# Shaping an antibody Fv against the sulfur carrier protein ThiS

A phenylalanine in a loop of ThiS, the sulfur carrier protein from Gammaproteobacteria, is the landmark of this site, and the starting Fv gathers light-chain tyrosines around it. Beside it lie hydrophobic strand residues and a C-terminal tail bearing a proline and a methionine.

Target: MNILVNGLEVSVSGSRLGSILEELGYVNRVLVTAVNGDFVSVQKRDEFEIKSADKIEVLVPMQGG

Starting Fv: VH: QVQLQESGPGLVKPSQTLSLTCSFSGFSLSNPDLLVGWIRQPSGKGLEWLAYINHNDETSYNPSLKSRLTISKDTSKNQVSLKITSVTAADTAVYFCARFRDAAFDYWGQGTLVTVSS VL: DIQMTQSTSSLSASVGDRVTITCRASQRISKVVAWYQQKPGKAVKLLIYYASYLHSGVPSRFSGSGSGTDYTLTISSLQQEDFATYFCQQAQNGVATFGQGTKLEIK

All structures and outcomes here are computed predictions, untested by experiment. Antibody residues carry H: or L: and are numbered sequentially along each chain; residues without a prefix belong to ThiS.

## Round 1

H:Glu58→Asp, L:Ala51→Glu and L:Asn93→Gly leave predicted stability essentially unchanged, so the starting Fv remains the current lead. H:58 and L:93 only graze the target before and after, and L:51 makes no lasting contact. H:Tyr52 loses its hydrogen bond to the Pro61 backbone without evident net cost.

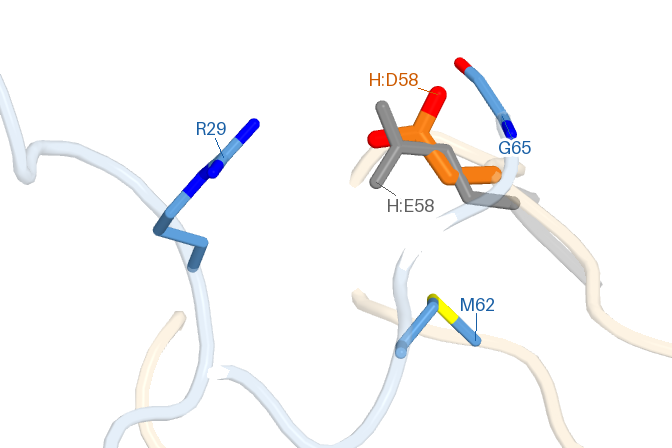
H:Glu58→Asp near Arg29, Met62 and Gly65, with the old side chain gray, the new one orange and target residues blue. The close-ups each come from a single predicted structure, whose polar contacts are dashed; some don't hold up in repeat predictions, and the text doesn't count them.

## Round 2

Together, H:Glu58→Phe, H:Ser60→Tyr and L:Ala91→Asn are predicted to destabilize the complex severely. In the lead, H:Ser60 hydrogen-bonds to the Gln63 backbone and L:Ala91 brushes Pro61. New aromatic rings in CDR-H2 might crowd the tail, but the variant cannot be placed reliably, so this is conjecture.

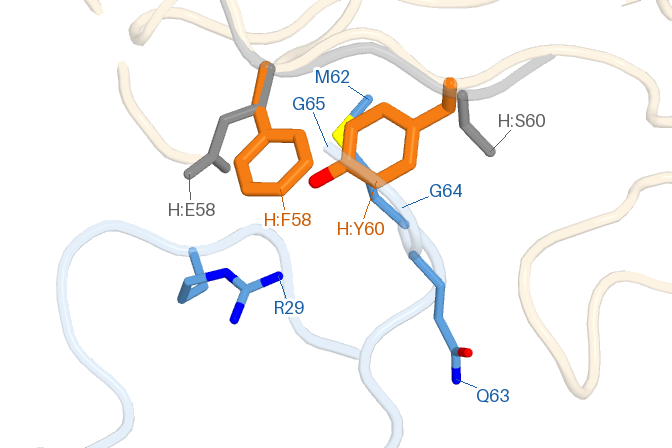
H:Glu58→Phe and H:Ser60→Tyr, overlaid on the lead's pose near Arg29, Met62 and Gln63.

## Round 3

H:Ser60→Thr, L:Val32→Thr and L:Gly94→Ala are predicted to destabilize the complex. The original residues hold the Gln63 backbone, the Val32 and Leu59 side chains, and the Pro61 backbone, respectively. A hydroxyl at L:32 may suit its hydrophobic neighbours poorly, though the new arrangement is too uncertain to assign blame.

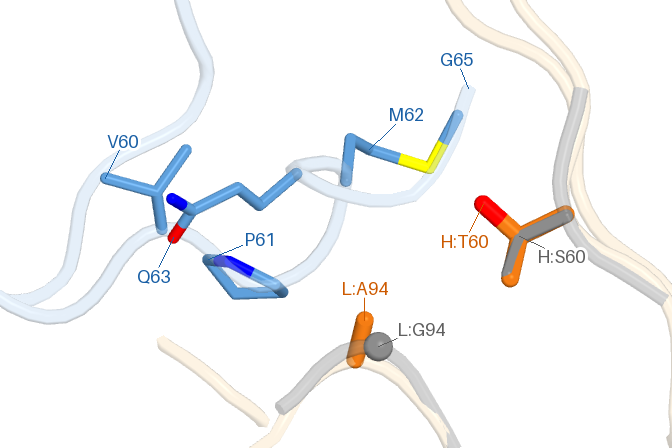
L:Gly94→Ala and H:Ser60→Thr beside Pro61, Met62 and Gln63.

## Round 4

For L:Tyr50→Asp, the prediction is a large destabilization. This CDR-L2 tyrosine lies against Val32, Ala34 and Phe39. No dependable geometry emerges for the variant, but a short carboxylate is presumably a poor cover for such a nonpolar patch.

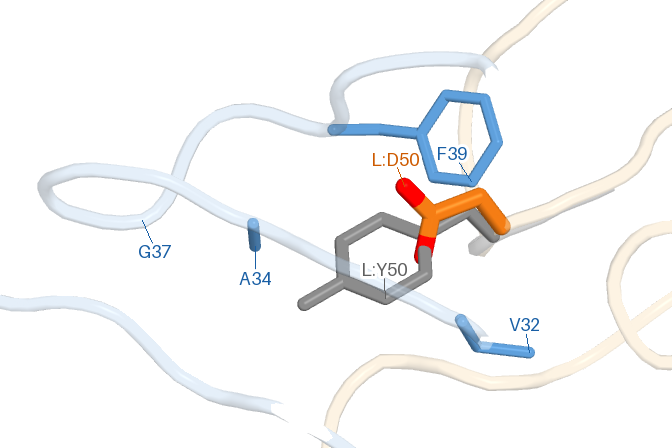
L:Tyr50→Asp, superimposed on the lead's pose with Val32, Ala34 and Phe39.

## Round 5

H:Asn54→Asp is predicted to stabilize the complex, and this variant becomes the current lead. The CDR-H2 asparagine rests on Met62, whereas the similarly shaped but charged aspartate has no persistent partner. The contacts do not explain the gain.

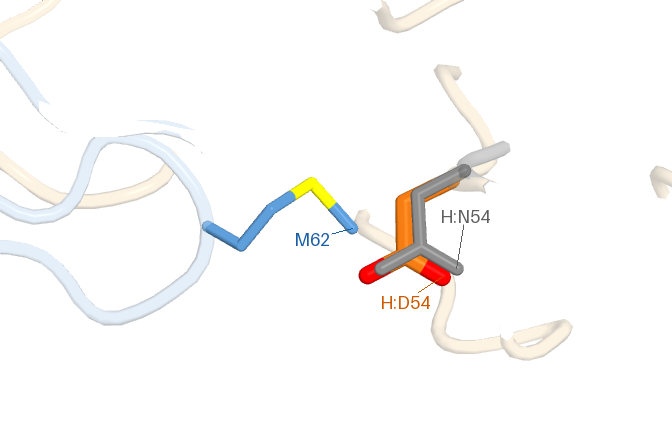
H:Asn54→Asp next to Met62.

## Round 6

Combining H:Pro32→Ser, H:Arg101→Thr and H:Asp102→Glu brings a predicted stabilization, and all three are carried forward. Where proline only skims Arg29 and Val30, H:Ser32 meets Asn28 and pairs backbone to backbone with Val30. H:Thr101 gives up marginal contacts with Val42 and Gln43.

H:Glu102 keeps the aspartate's contacts with Phe39, Ser41 and the Val42 backbone. Relative to the preceding lead, it adds packing on Val42 and a salt bridge to Arg45, plausibly through its longer reach. L:Gly94 also gains a backbone hydrogen bond to Gln63. No single mutation can take the credit.

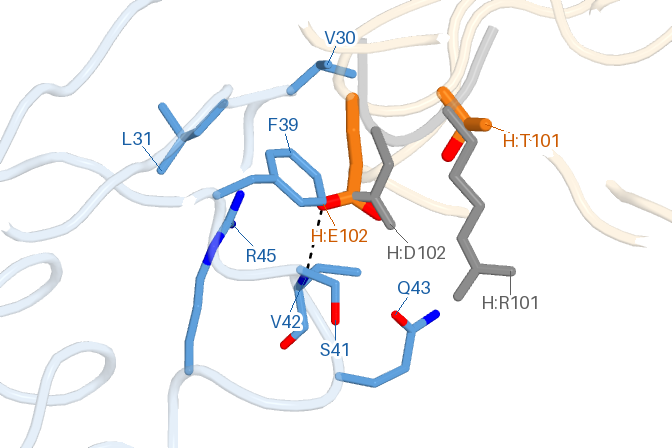
H:Asp102→Glu and H:Arg101→Thr with Phe39, Ser41, Val42, Gln43 and Arg45.

## Round 7

H:His55→Tyr is predicted to destabilize the complex. Either ring sits against Asn28, so the local contacts offer little explanation. In the other chain, L:Lys31 loses its hydrogen bond to the Gly37 backbone.

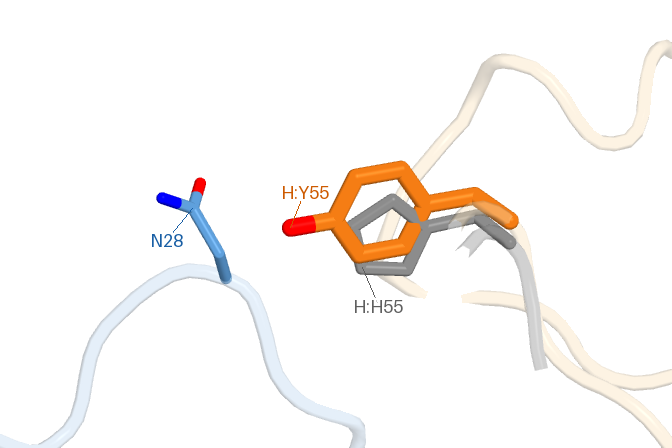
H:His55→Tyr beside Asn28.

## Round 8

With L:Lys31→Ile, L:Val32→Ile and L:Asn93→Val, predicted stability falls sharply. L:Ile32 reaches Leu59 as well as Val32, but L:Ile31 drops the Gly37 hydrogen bond and L:Val93 remains peripheral to the tail. The H:Glu58 salt bridge to Arg29 and the L:Gly94 bond to Gln63 also disappear. The extra packing apparently cannot repay these polar losses.

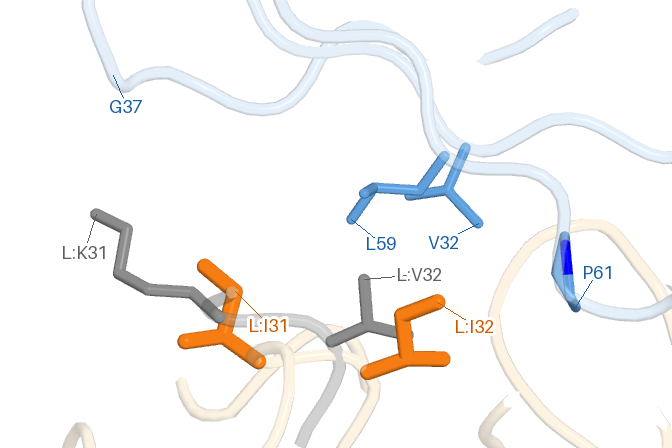
L:Val32→Ile and L:Lys31→Ile with Val32, Gly37, Leu59 and Pro61.

## Round 9

H:His55→Leu is expected to destabilize the complex. Leucine hardly reaches Asn28, and a new hydrogen bond from H:Asn56 to that residue's backbone does not compensate. Since tyrosine also fares worse, histidine's particular size and polarity may suit this spot.

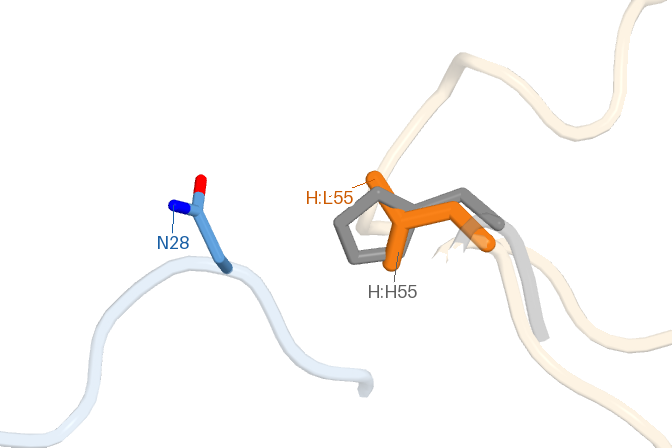
H:His55→Leu and the target's Asn28.

## Round 10

L:Tyr50→Gln is predicted to destabilize the complex greatly. In the current lead, tyrosine covers Val32, Ala34 and Phe39 and hydrogen-bonds to Glu57; glutamine retains only Phe39. H:Glu102 also loses its packing on Ser41 and Val42 and its salt bridge. Taken with round 4, this suggests that the patch needs a broad ring.

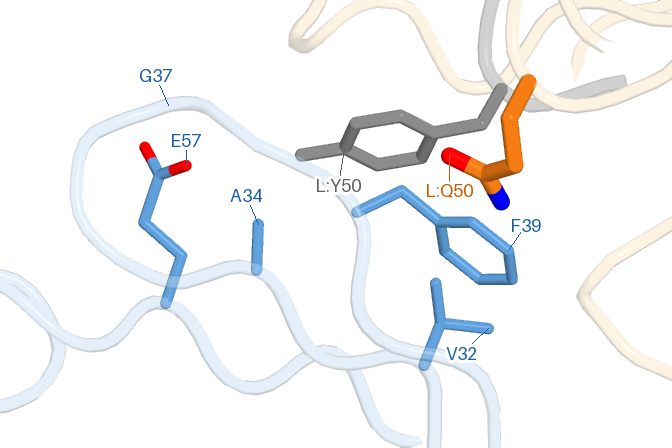
L:Tyr50→Gln among Val32, Ala34, Phe39 and Glu57.

## Round 11

L:Tyr53→Phe gives a predicted destabilization. The ring still leans on Phe39, but without a hydroxyl it cannot hydrogen-bond to that residue's backbone, which is the likely cost.

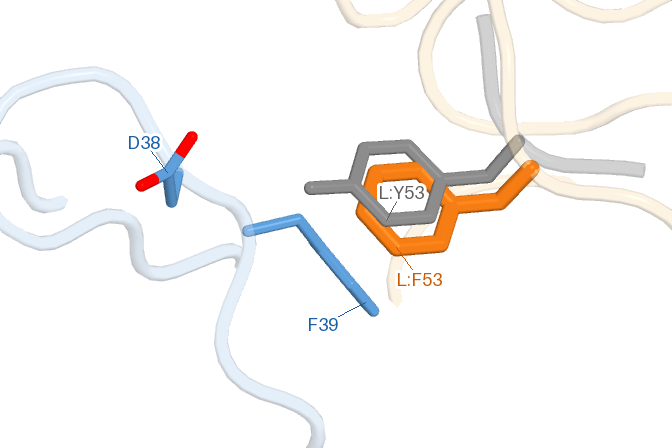
L:Tyr53→Phe alongside Asp38 and Phe39.

## Round 12

The modelled complex is destabilized by H:Asp33→Tyr. Both side chains contact Val42 from CDR-H1, yet the links from H:Glu58 to Arg29 and from L:Gly94 to Gln63 are lost. Perhaps the bulkier residue shifts how the Fv sits.

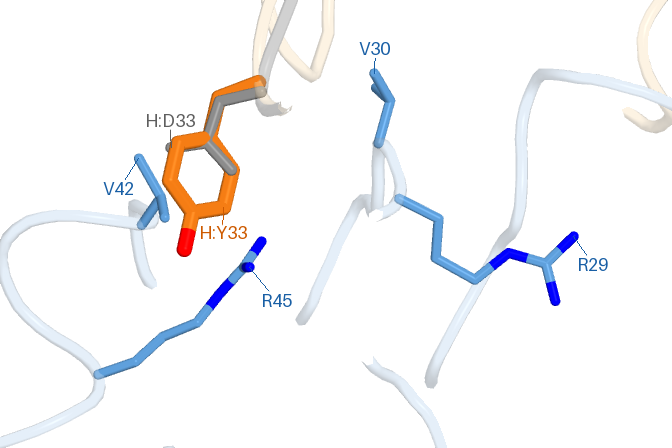
H:Asp33→Tyr near Arg29, Val30, Val42 and Arg45.

## Round 13

H:Glu102→Asp, L:Tyr50→Phe and L:Gly94→Glu are jointly predicted to destabilize the complex. H:Asp102 holds only Phe39, and L:Phe50 keeps its packing but loses the Glu57 hydrogen bond. L:Glu94 trades the backbone bond to Gln63 for packing on Met62 and Gln63.

Elsewhere, L:Gln92 gains Leu59, while polar links to Arg29, Val30 and Gly37 vanish. The mutations' individual effects cannot be separated.

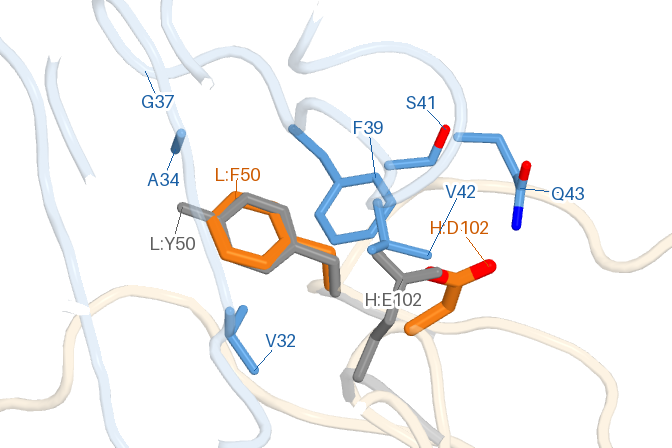
H:Glu102→Asp and L:Tyr50→Phe with Val32, Ala34, Phe39, Ser41 and Val42.

## Round 14

H:Glu102→Ile is predicted to be strongly destabilizing. Isoleucine merely grazes Phe39, abandoning Ser41, Val42 and Arg45, and the backbone bonds of H:Ser32 to Val30 and L:Gly94 to Gln63 go too. This CDR-H3 position seems to need a polar group that can accept hydrogen bonds.

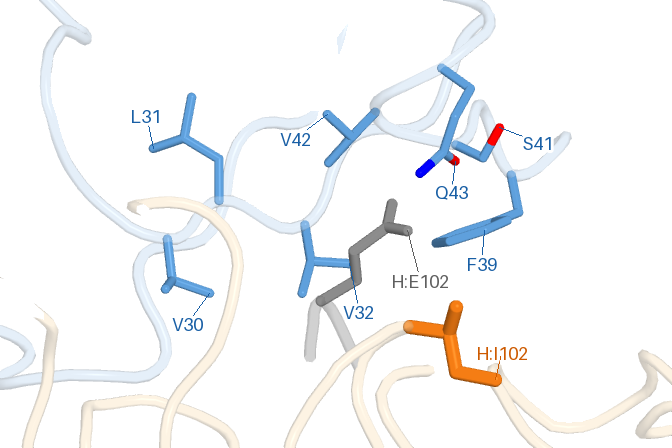
H:Glu102→Ile near Phe39, Ser41 and Val42.

## Round 15

L:Ala91→Leu is predicted to stabilize the complex and joins the current lead. Alanine makes no sustained contact, whereas leucine extends from CDR-L3 to Leu59 and Pro61, probably filling unused hydrophobic space. H:Tyr52 now presses on Pro61 and L:Asn93 on Gly65. The gain comes despite losing the H:Glu102 salt bridge and the L:Gly94 bond to Pro61.

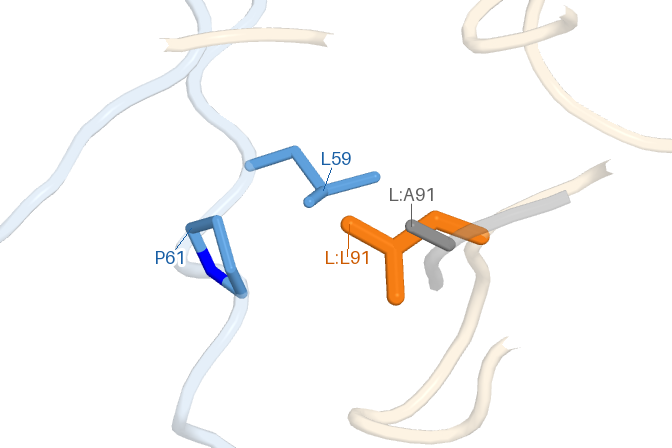
L:Ala91→Leu with Leu59 and Pro61.

## Round 16

H:Tyr52→Val, L:Tyr53→Gln and L:Leu91→Ile destabilize the predicted complex. H:Val52 keeps Met62 but releases Pro61, L:Gln53 touches Phe39 without the hydrogen bond, and L:Ile91 exchanges Leu59 for Met62.

H:Trp49 and H:Phe100 also close on Met62, and L:Gly94 regains Pro61, but contacts with Val30, Val32 and Gly37 are lost. Gathering around the methionine appears a poor trade.

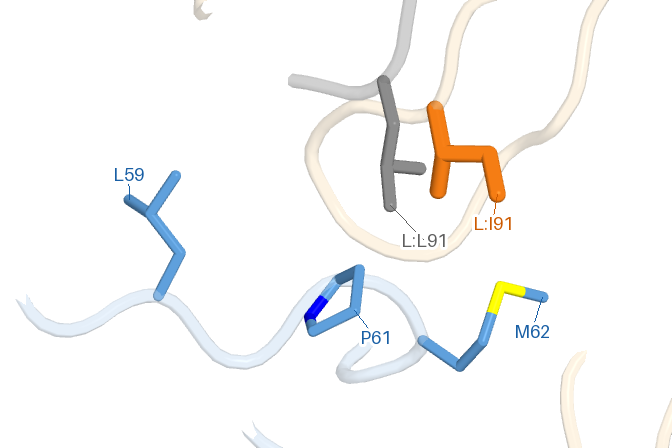
L:Leu91→Ile with Leu59, Pro61 and Met62.

## What ThiS wants from a binder

The best design is the lead from round 15, carrying H:Pro32→Ser, H:Asn54→Asp, H:Arg101→Thr, H:Asp102→Glu and L:Ala91→Leu. Its interface is modelled with confidence, and its complex is predicted to be far more stable than the starting one.

Final Fv: VH: QVQLQESGPGLVKPSQTLSLTCSFSGFSLSNSDLLVGWIRQPSGKGLEWLAYIDHNDETSYNPSLKSRLTISKDTSKNQVSLKITSVTAADTAVYFCARFTEAAFDYWGQGTLVTVSS VL: DIQMTQSTSSLSASVGDRVTITCRASQRISKVVAWYQQKPGKAVKLLIYYASYLHSGVPSRFSGSGSGTDYTLTISSLQQEDFATYFCQQLQNGVATFGQGTKLEIK

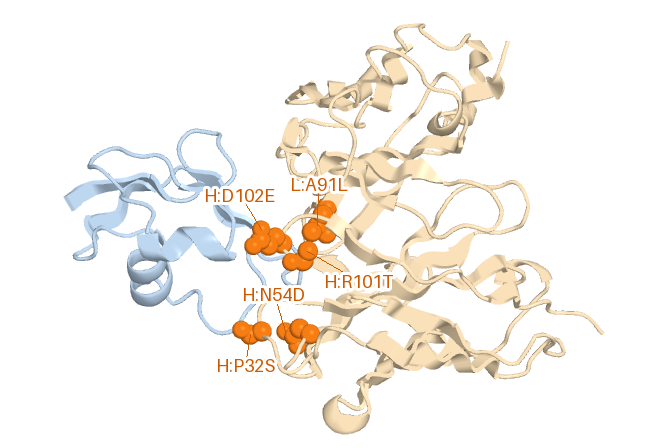
The final complex, with ThiS pale blue, the Fv pale orange and the side chains that differ from the start as orange spheres.

Around Phe39, the predictions favor tyrosines that combine packing with hydrogen bonding: L:Tyr50 covers the hydrophobic patch and reaches Glu57, while L:Tyr53 holds the Phe39 backbone. They favor glutamate at H:102 for the Phe39 to Val42 stretch, although its salt bridge appears dispensable. Near the tail they prefer leucine at L:91 against Leu59 and Pro61, with H:Tyr52 and L:Gly94 engaging the backbone. On the Asn28 side, histidine is preferred at H:55 and aspartate at H:54, while H:Ser32 is supported only as part of a group.

The changes to avoid, on these predictions, are smaller polar residues at L:50, removal of the L:53 hydroxyl, a hydrophobic replacement at H:102 and a bulky ring at H:33. Added hydrophobic bulk looks most useful where a small residue falls short of a nonpolar surface, and risky where it replaces a side chain that hydrogen-bonds to the ThiS backbone.